# Fitting a helical minibinder to a Methanosarcina histidine kinase

How does a bundle of helices grip a surface that is part strand, part helix, and greasy and charged within a short distance? That was the problem posed by this site on a sensory transduction histidine kinase from Methanosarcina. Covering nonpolar side chains frees them from water, but any polar group covered along with them needs a new partner.

Here is the target sequence: MSSTPESAALANHNGKLAEEIVQALLPGLVYVGADLDAEYMGRPLEIKSCQMVCQASDRGQRPGRFWFRGDQDQALKEEDGYYALVVLDLGNACFFCLAEARELLKDFSGAMTVSWRTIARRVV

And here is the starting minibinder, 84 residues long: MTEKELSLKLTAATTEGLIVVLKAAKKGEGIEETIRRHFAEMKKELTNEEYIIVLEGVAPAAKAFGERTEEAERVVREILAEAE

At the start, the binder's first helix lay across target A93, C94, F95 and F96, reaching target I21, A24 and L25 at one end and target V124 at the other. Its third helix and the following loop met target M52, C94 and the helix bearing W116, R117, A120 and R121.

Every structure and binding effect we will consider was computed, and none was measured. Each candidate was built on the best design up to that point, which I will call the parent sequence, and was judged against it. Mutations always refer to the binder.

## P60R

Let us begin in the third helix, where P60R was strongly favored by the calculation. The proline had only grazed target M52, whereas the arginine formed a salt bridge with target D89. A long, positive side chain plausibly suited that carboxylate, and removing proline may also have eased the helix. This candidate became the parent sequence.

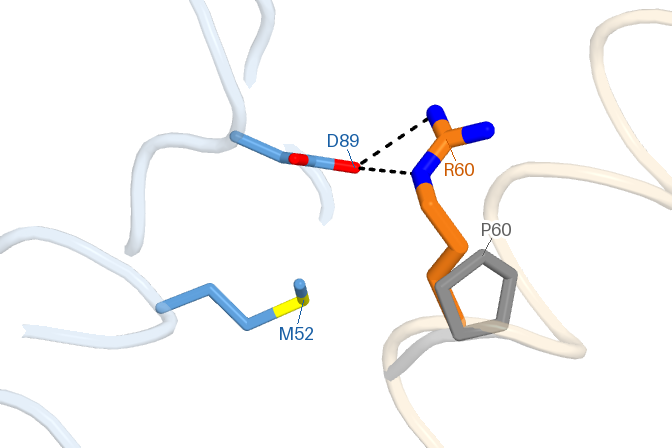
P60R is shown with target M52 and D89, with the old side chain in gray, the new one in orange and the target's residues in blue. In every panel, a dashed line is a polar contact in that particular model; the description keeps to bonds found in a majority of the models.

## F65E

Farther along the same helix, F65E was strongly disfavored. Like the phenylalanine, the glutamate rested against target W116 and R117 and made a backbone hydrogen bond to R117. It even added a salt bridge to target R121. My reading is that the charge pair could not repay the cost of replacing an aromatic ring with a partly buried carboxylate.

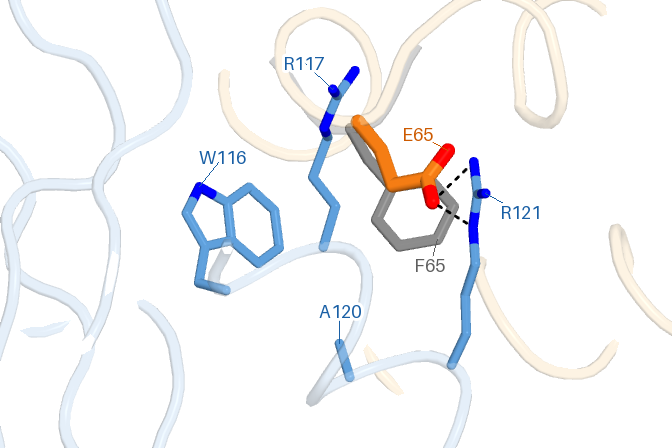
F65E is shown among target W116, R117, A120 and R121.

## A61Y

The calculation heavily disfavored A61Y. This third-helix alanine had sat against target C94, and with tyrosine there, the binder could not be placed reliably on the target. We therefore had no new contacts to inspect, but a space that suited a methyl group was probably too tight for a phenol ring.

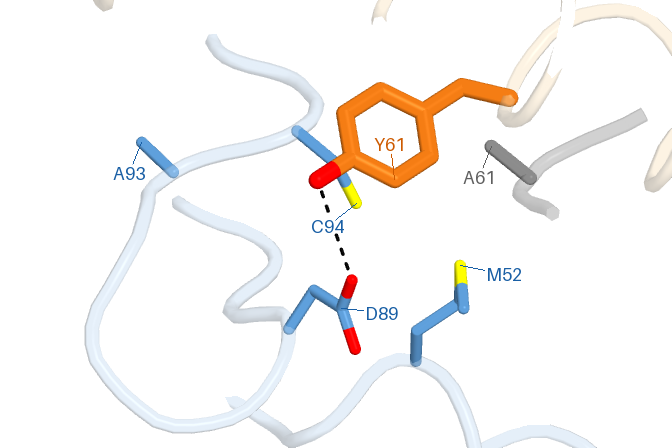
A61Y appears with target M52, D89, A93 and C94.

## K23R

In the first helix, K23R left the calculation essentially indifferent. Lysine and arginine both leaned on target V124, and both carry a positive charge on a flexible stalk, so the exchange apparently offered the valine nothing new. The parent sequence kept its lysine.

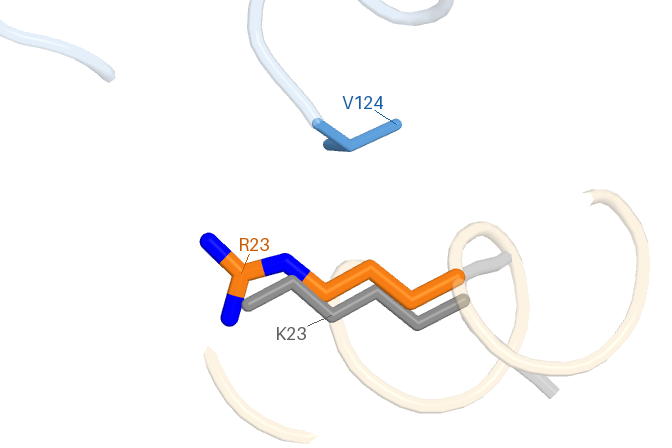
K23R is drawn beside target V124.

## R60Y+F65W

The third-helix pair R60Y+F65W was strongly disfavored. Binder R60 had paired with target D89, and binder F65 had lain against target W116 and R117, but this candidate yielded no dependable bound arrangement. Tyrosine could not supply the positive charge, and tryptophan may have been too bulky, though we cannot divide the blame between them.

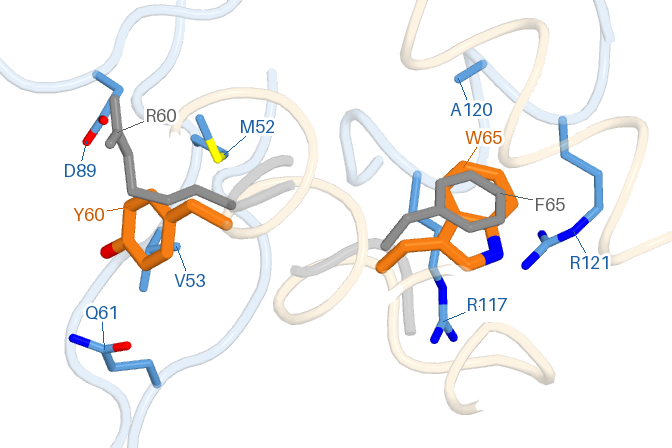
R60Y+F65W is shown with target M52, V53, Q61, D89, R117, A120 and R121.

## L8F+R68E

The calculation favored L8F+R68E, and both mutations were carried forward. In the first helix, leucine had touched target I21 and A24, and phenylalanine extended that patch to target E20. In the loop after the third helix, arginine had lacked a steady partner, while glutamate lay against target R121 and formed a salt bridge with it.

Elsewhere, binder I19 reached target V124, and binder A64 traded its contact with target M52 for a backbone hydrogen bond to target R117. Either the broader ring or the complementary charge could have helped, but neither was tested alone.

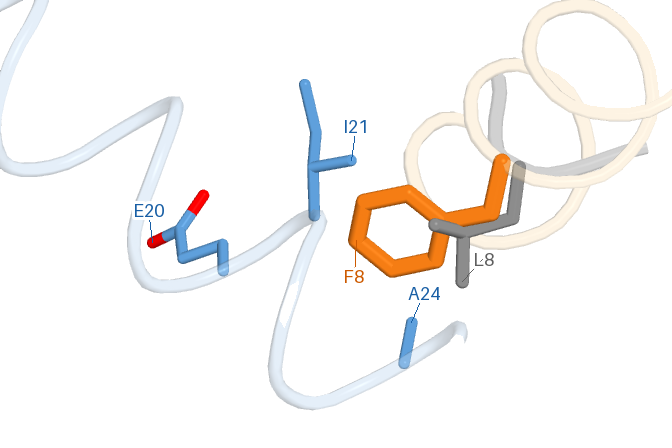
L8F is drawn with target E20, I21 and A24.

## L18I

L18I, in the middle of the first helix, was sharply disfavored. Leucine had spanned target F95 and W116, and isoleucine kept only F95. Binder L22 gained target A120, but binder S7 lost its hydrogen bond to target N92, and binder T15 and A61 stopped packing against target F96 and C94, respectively. Moving the branch toward the backbone may have unsettled the wider fit in this particular parent sequence.

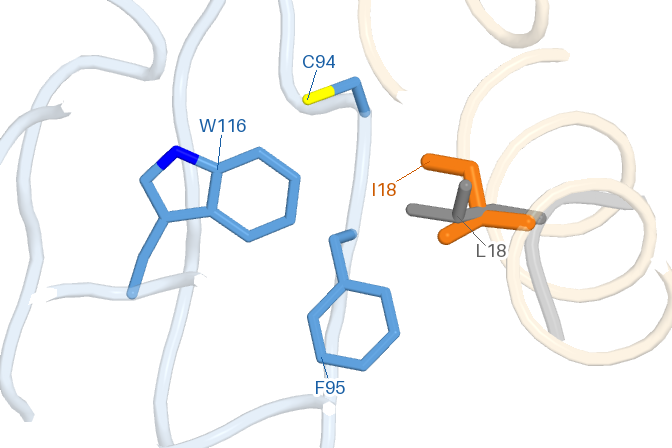
L18I appears beside target C94, F95 and W116.

## F65N

Back in the third helix, F65N was disfavored by the calculation. In this parent sequence the ring covered target W116, R117, A120 and R121, while asparagine reached only W116 and R117. Binder A64 regained target M52 but lost its hydrogen bond to target R117, and binder T15 lost its bond to the backbone of target F96. As with glutamate, a smaller polar group seemed a poor substitute for a broad nonpolar face.

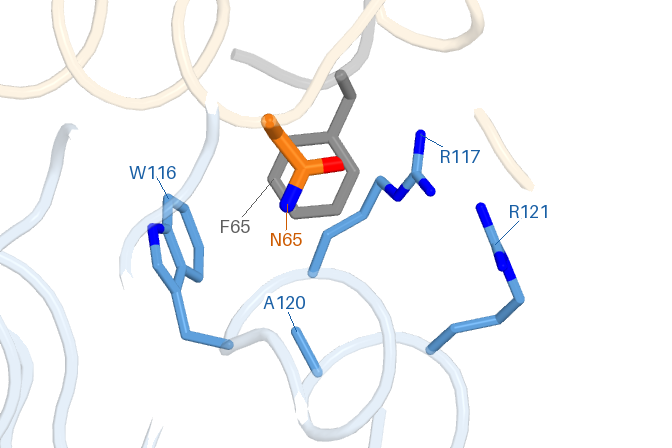
F65N is shown with target W116, R117, A120 and R121.

## K23H

The calculation disfavored K23H. Lysine had rested on target V124, and the shorter, stiffer histidine scarcely reached it. That small change at the edge of the interface did not by itself explain the result.

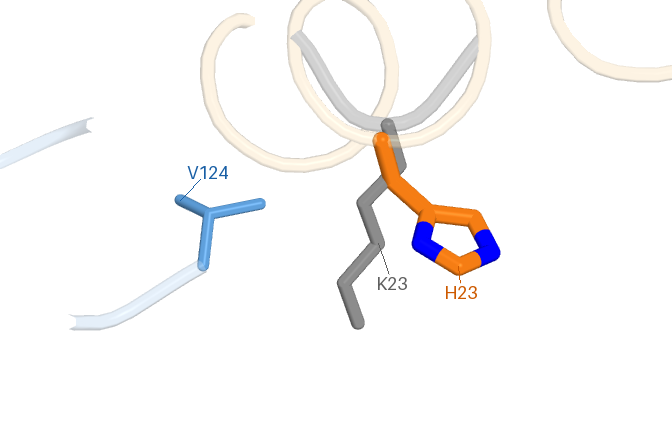
K23H appears next to target V124.

## L22F

One residue earlier in the first helix, L22F was heavily disfavored. Leucine had touched target V124, and phenylalanine added target F95, W116 and A120. But consider the rest of that helix: binder L18 lost target W116, binder I19 lost target V124, and binder S7 lost its hydrogen bond to target N92. The ring seemed to win its contacts by displacing its neighbors.

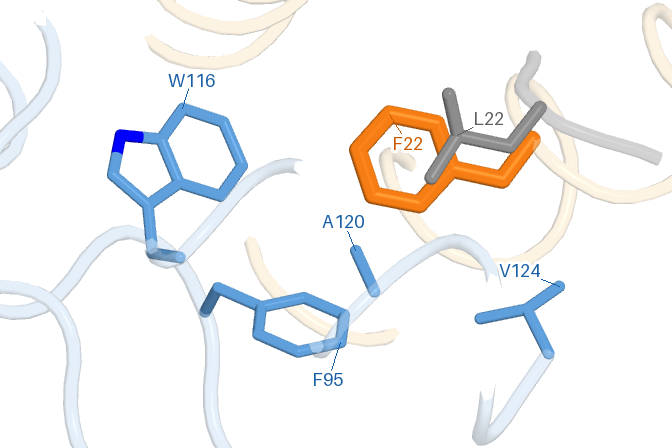
L22F is drawn among target F95, W116, A120 and V124.

## L22I

L22I was neither favored nor disfavored to any real degree. Isoleucine preserved the leucine's contact with target V124, with some reshuffling around binder A64 and F65. An aliphatic side chain of the same size apparently served about as well, and leucine stayed.

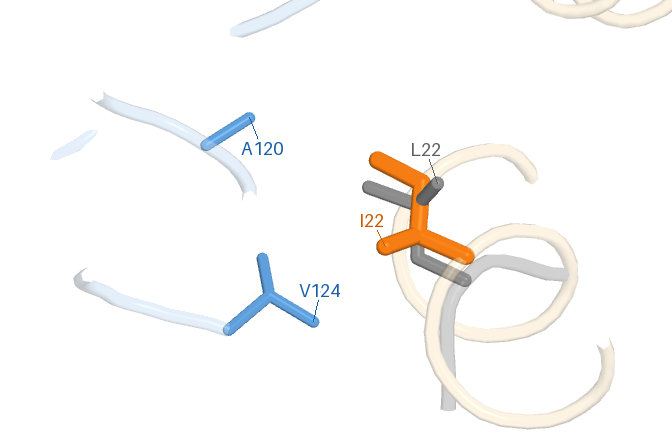
L22I is shown beside target A120 and V124.

## R60A

R60A was disfavored by the calculation. The salt bridge to target D89 vanished, and alanine merely brushed target M52, much as proline had. Since alanine is very comfortable in a helix, this suggested that arginine had contributed through its reach and charge, beyond simply replacing proline.

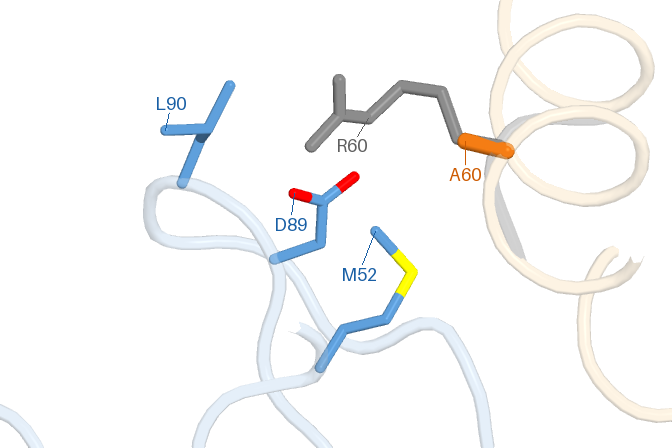
R60A appears with target M52, D89 and L90.

## A12Y+K23L

The first-helix candidate A12Y+K23L came out disfavored. Alanine had only skimmed target L25, and tyrosine found no lasting partner, while leucine kept the lysine's contact with target V124. Binder K4 also lost a salt bridge to target E20. That loss may have mattered, but it could not be assigned to either mutation.

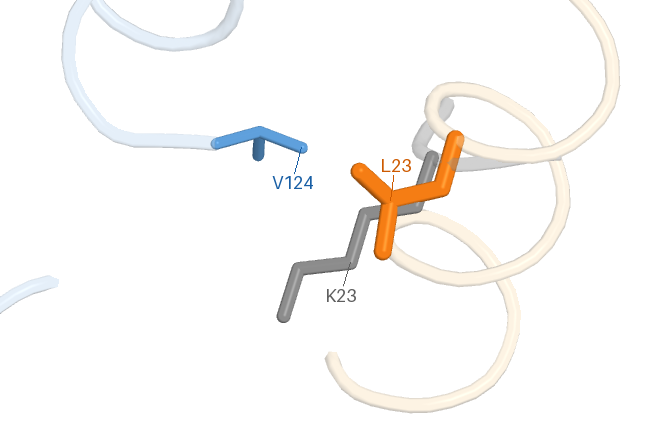
K23L is drawn next to target V124.

## T15I

T15I was favored by the calculation and entered the parent sequence. This first-helix threonine had lain against target F95 and F96 and hydrogen-bonded to the F96 backbone. Isoleucine gave up that bond but covered target A93, C94, F95 and F96.

Among other adjustments, binder L22 gained target F95, while binder K4 and S7 lost their polar links to target E20 and N92. I would infer that well-fitted nonpolar packing over this strand outweighed the polar contacts surrendered.

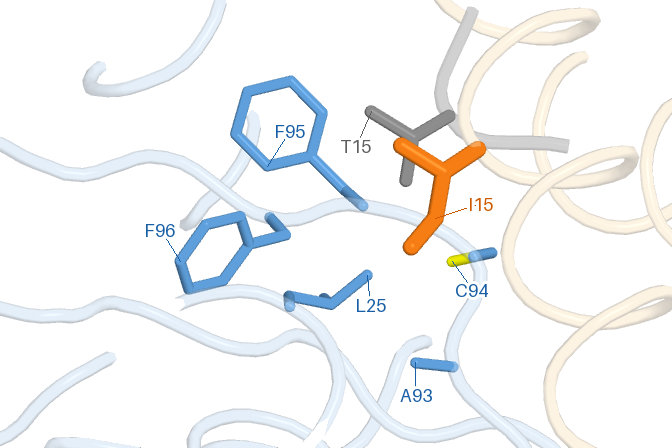
T15I is shown with target L25, A93, C94, F95 and F96.

## T11L+I15W

The calculation strongly disfavored T11L+I15W. Binder T11 had touched target A93 and hydrogen-bonded to target N92, whereas leucine spread over target A93, C94 and F95 without that bond. Tryptophan kept only F95 of the isoleucine's partners and reached target C97, A120 and V123 instead.

The whole binder shifted, taking its L18 off target W116 and its I19 and L22 off target F95. The combined bulk probably pushed the first helix out of register, although neither mutation was isolated.

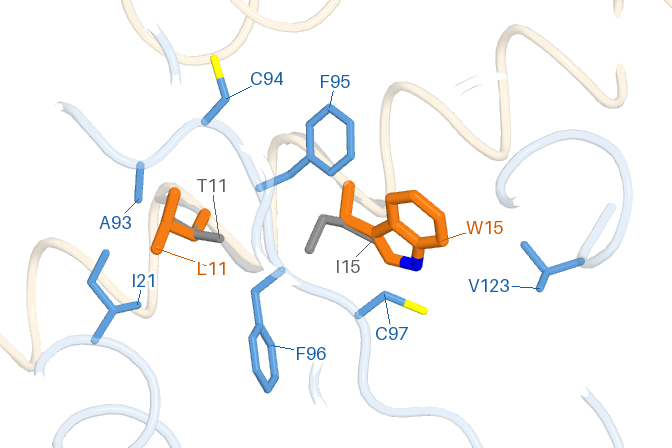
T11L+I15W is shown with the old binder laid onto the new pose, alongside target I21, A93, C94, F95, F96, C97 and V123.

## L22D+K26R

Near the end of the first helix, L22D+K26R was heavily disfavored. Binder L22 had nestled against target F95 and V124, and binder K26 had just grazed target R121 and V124. Afterward, no trustworthy placement emerged. A carboxylate facing nonpolar side chains was a plausible culprit, but the arginine's share remained unknown.

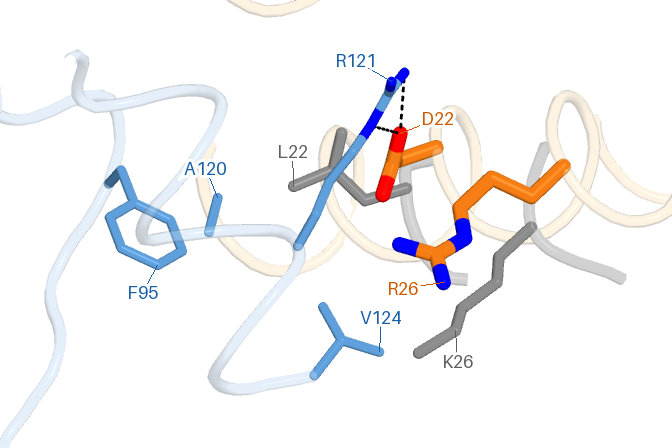
L22D+K26R appears with target F95, A120, R121 and V124.

## A61I

A61I was sharply disfavored by the calculation. Isoleucine kept the alanine's contact with target C94 and added target M52, and binder K26 gained hydrogen bonds to the target backbone. Yet binder T14, I15 and L18 lost target C94, A93 and W116, respectively. Taken with the tyrosine result, this suggested that bulk at this third-helix position acted as a wedge.

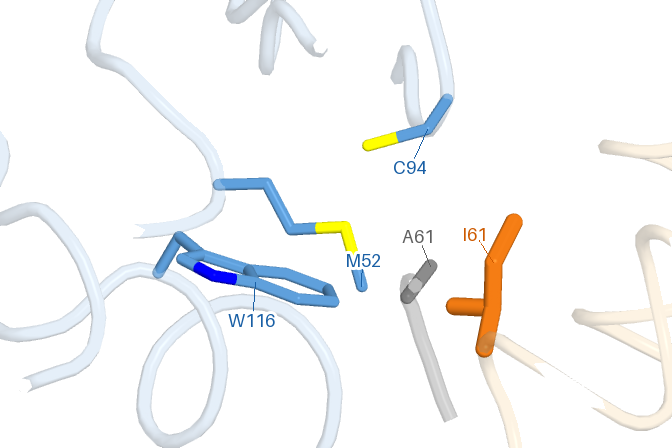
A61I is drawn among target M52, C94 and W116.

## L18V

The calculation was roughly neutral toward L18V, so leucine was retained. Valine touched target C94 in place of F95 and W116, and binder K26 gained a hydrogen bond to the backbone of target V124. Recall that isoleucine also branched near the backbone and also lost target W116, yet fared far worse. The parent sequence had since acquired T15I, but the contacts did not settle why the outcomes differed.

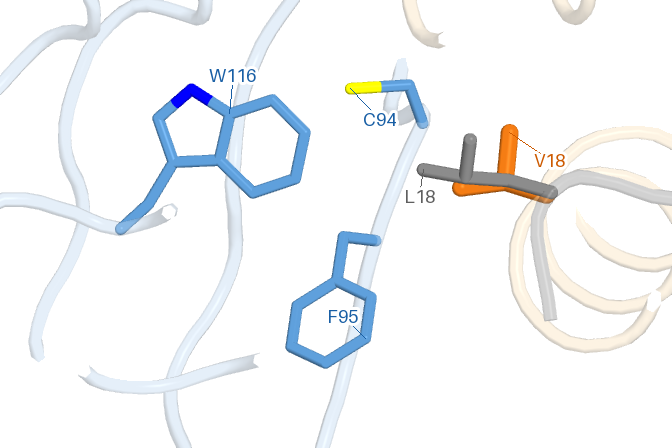
L18V is shown beside target C94, F95 and W116.

## K23V

K23V made little difference to the calculation and was not kept. Valine only brushed target V124, where lysine had rested against it. Histidine had loosened the same contact and been disfavored, so closeness to that residue was evidently a poor guide here.

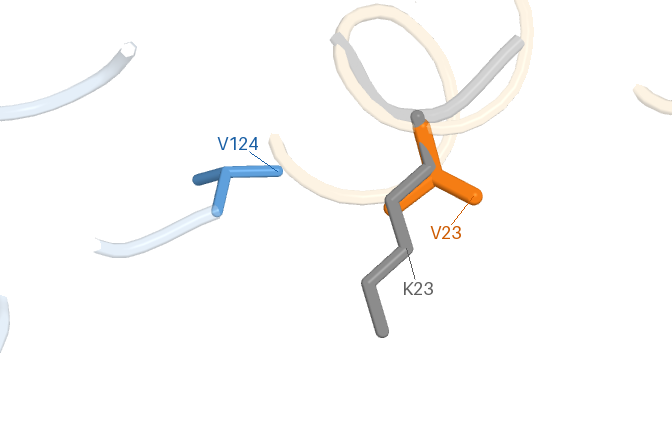
K23V appears beside target V124.

## L8F+T15I+P60R+R68E

The best design overall carried L8F+T15I+P60R+R68E. The calculation strongly favored it over the start, and its interface was predicted with confidence.

Here is its sequence: MTEKELSFKLTAATIEGLIVVLKAAKKGEGIEETIRRHFAEMKKELTNEEYIIVLEGVARAAKAFGEETEEAERVVREILAEAE

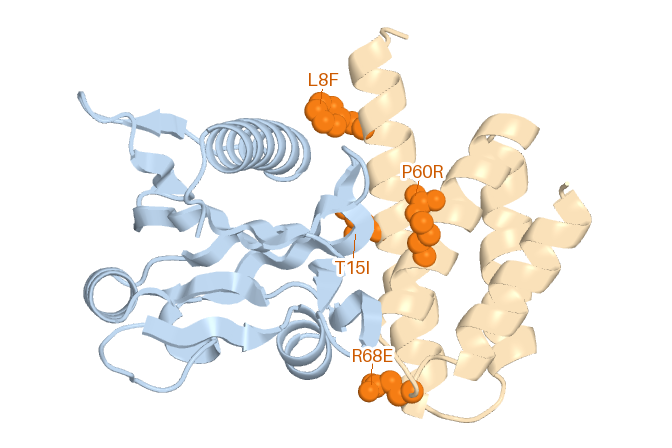
The whole final complex is shown with the target in pale blue, the binder in pale orange and the side chains of L8F+T15I+P60R+R68E as orange spheres.

So what did this target want from a binder? The predictions favored a closely fitted nonpolar center, with binder I15 over target A93 through F96 and binder L18, I19 and L22 around target F95. Beside them, binder T11 hydrogen-bonded to target N92. On the third helix, they favored a small alanine at position 61 against target C94 and a phenylalanine at 65 across the helix bearing target W116.

Around that center, they favored arginine at binder position 60, opposite target D89. Glutamate at 68, opposite target R121, and phenylalanine at 8, against target A24, were supported only as a pair. There was some latitude in the binder, since position 22 accepted isoleucine, 23 accepted arginine or valine, and 18 accepted valine in the parent sequence carrying I15.

The predictions argued against extra bulk at binder positions 22 and 61, enlarging 11 and 15 together, polar replacements at 65, histidine at 23 and, where it was tested, isoleucine at 18. Above all, they tended to favor side chains that filled the available space without dislodging their neighbors from the nonpolar center.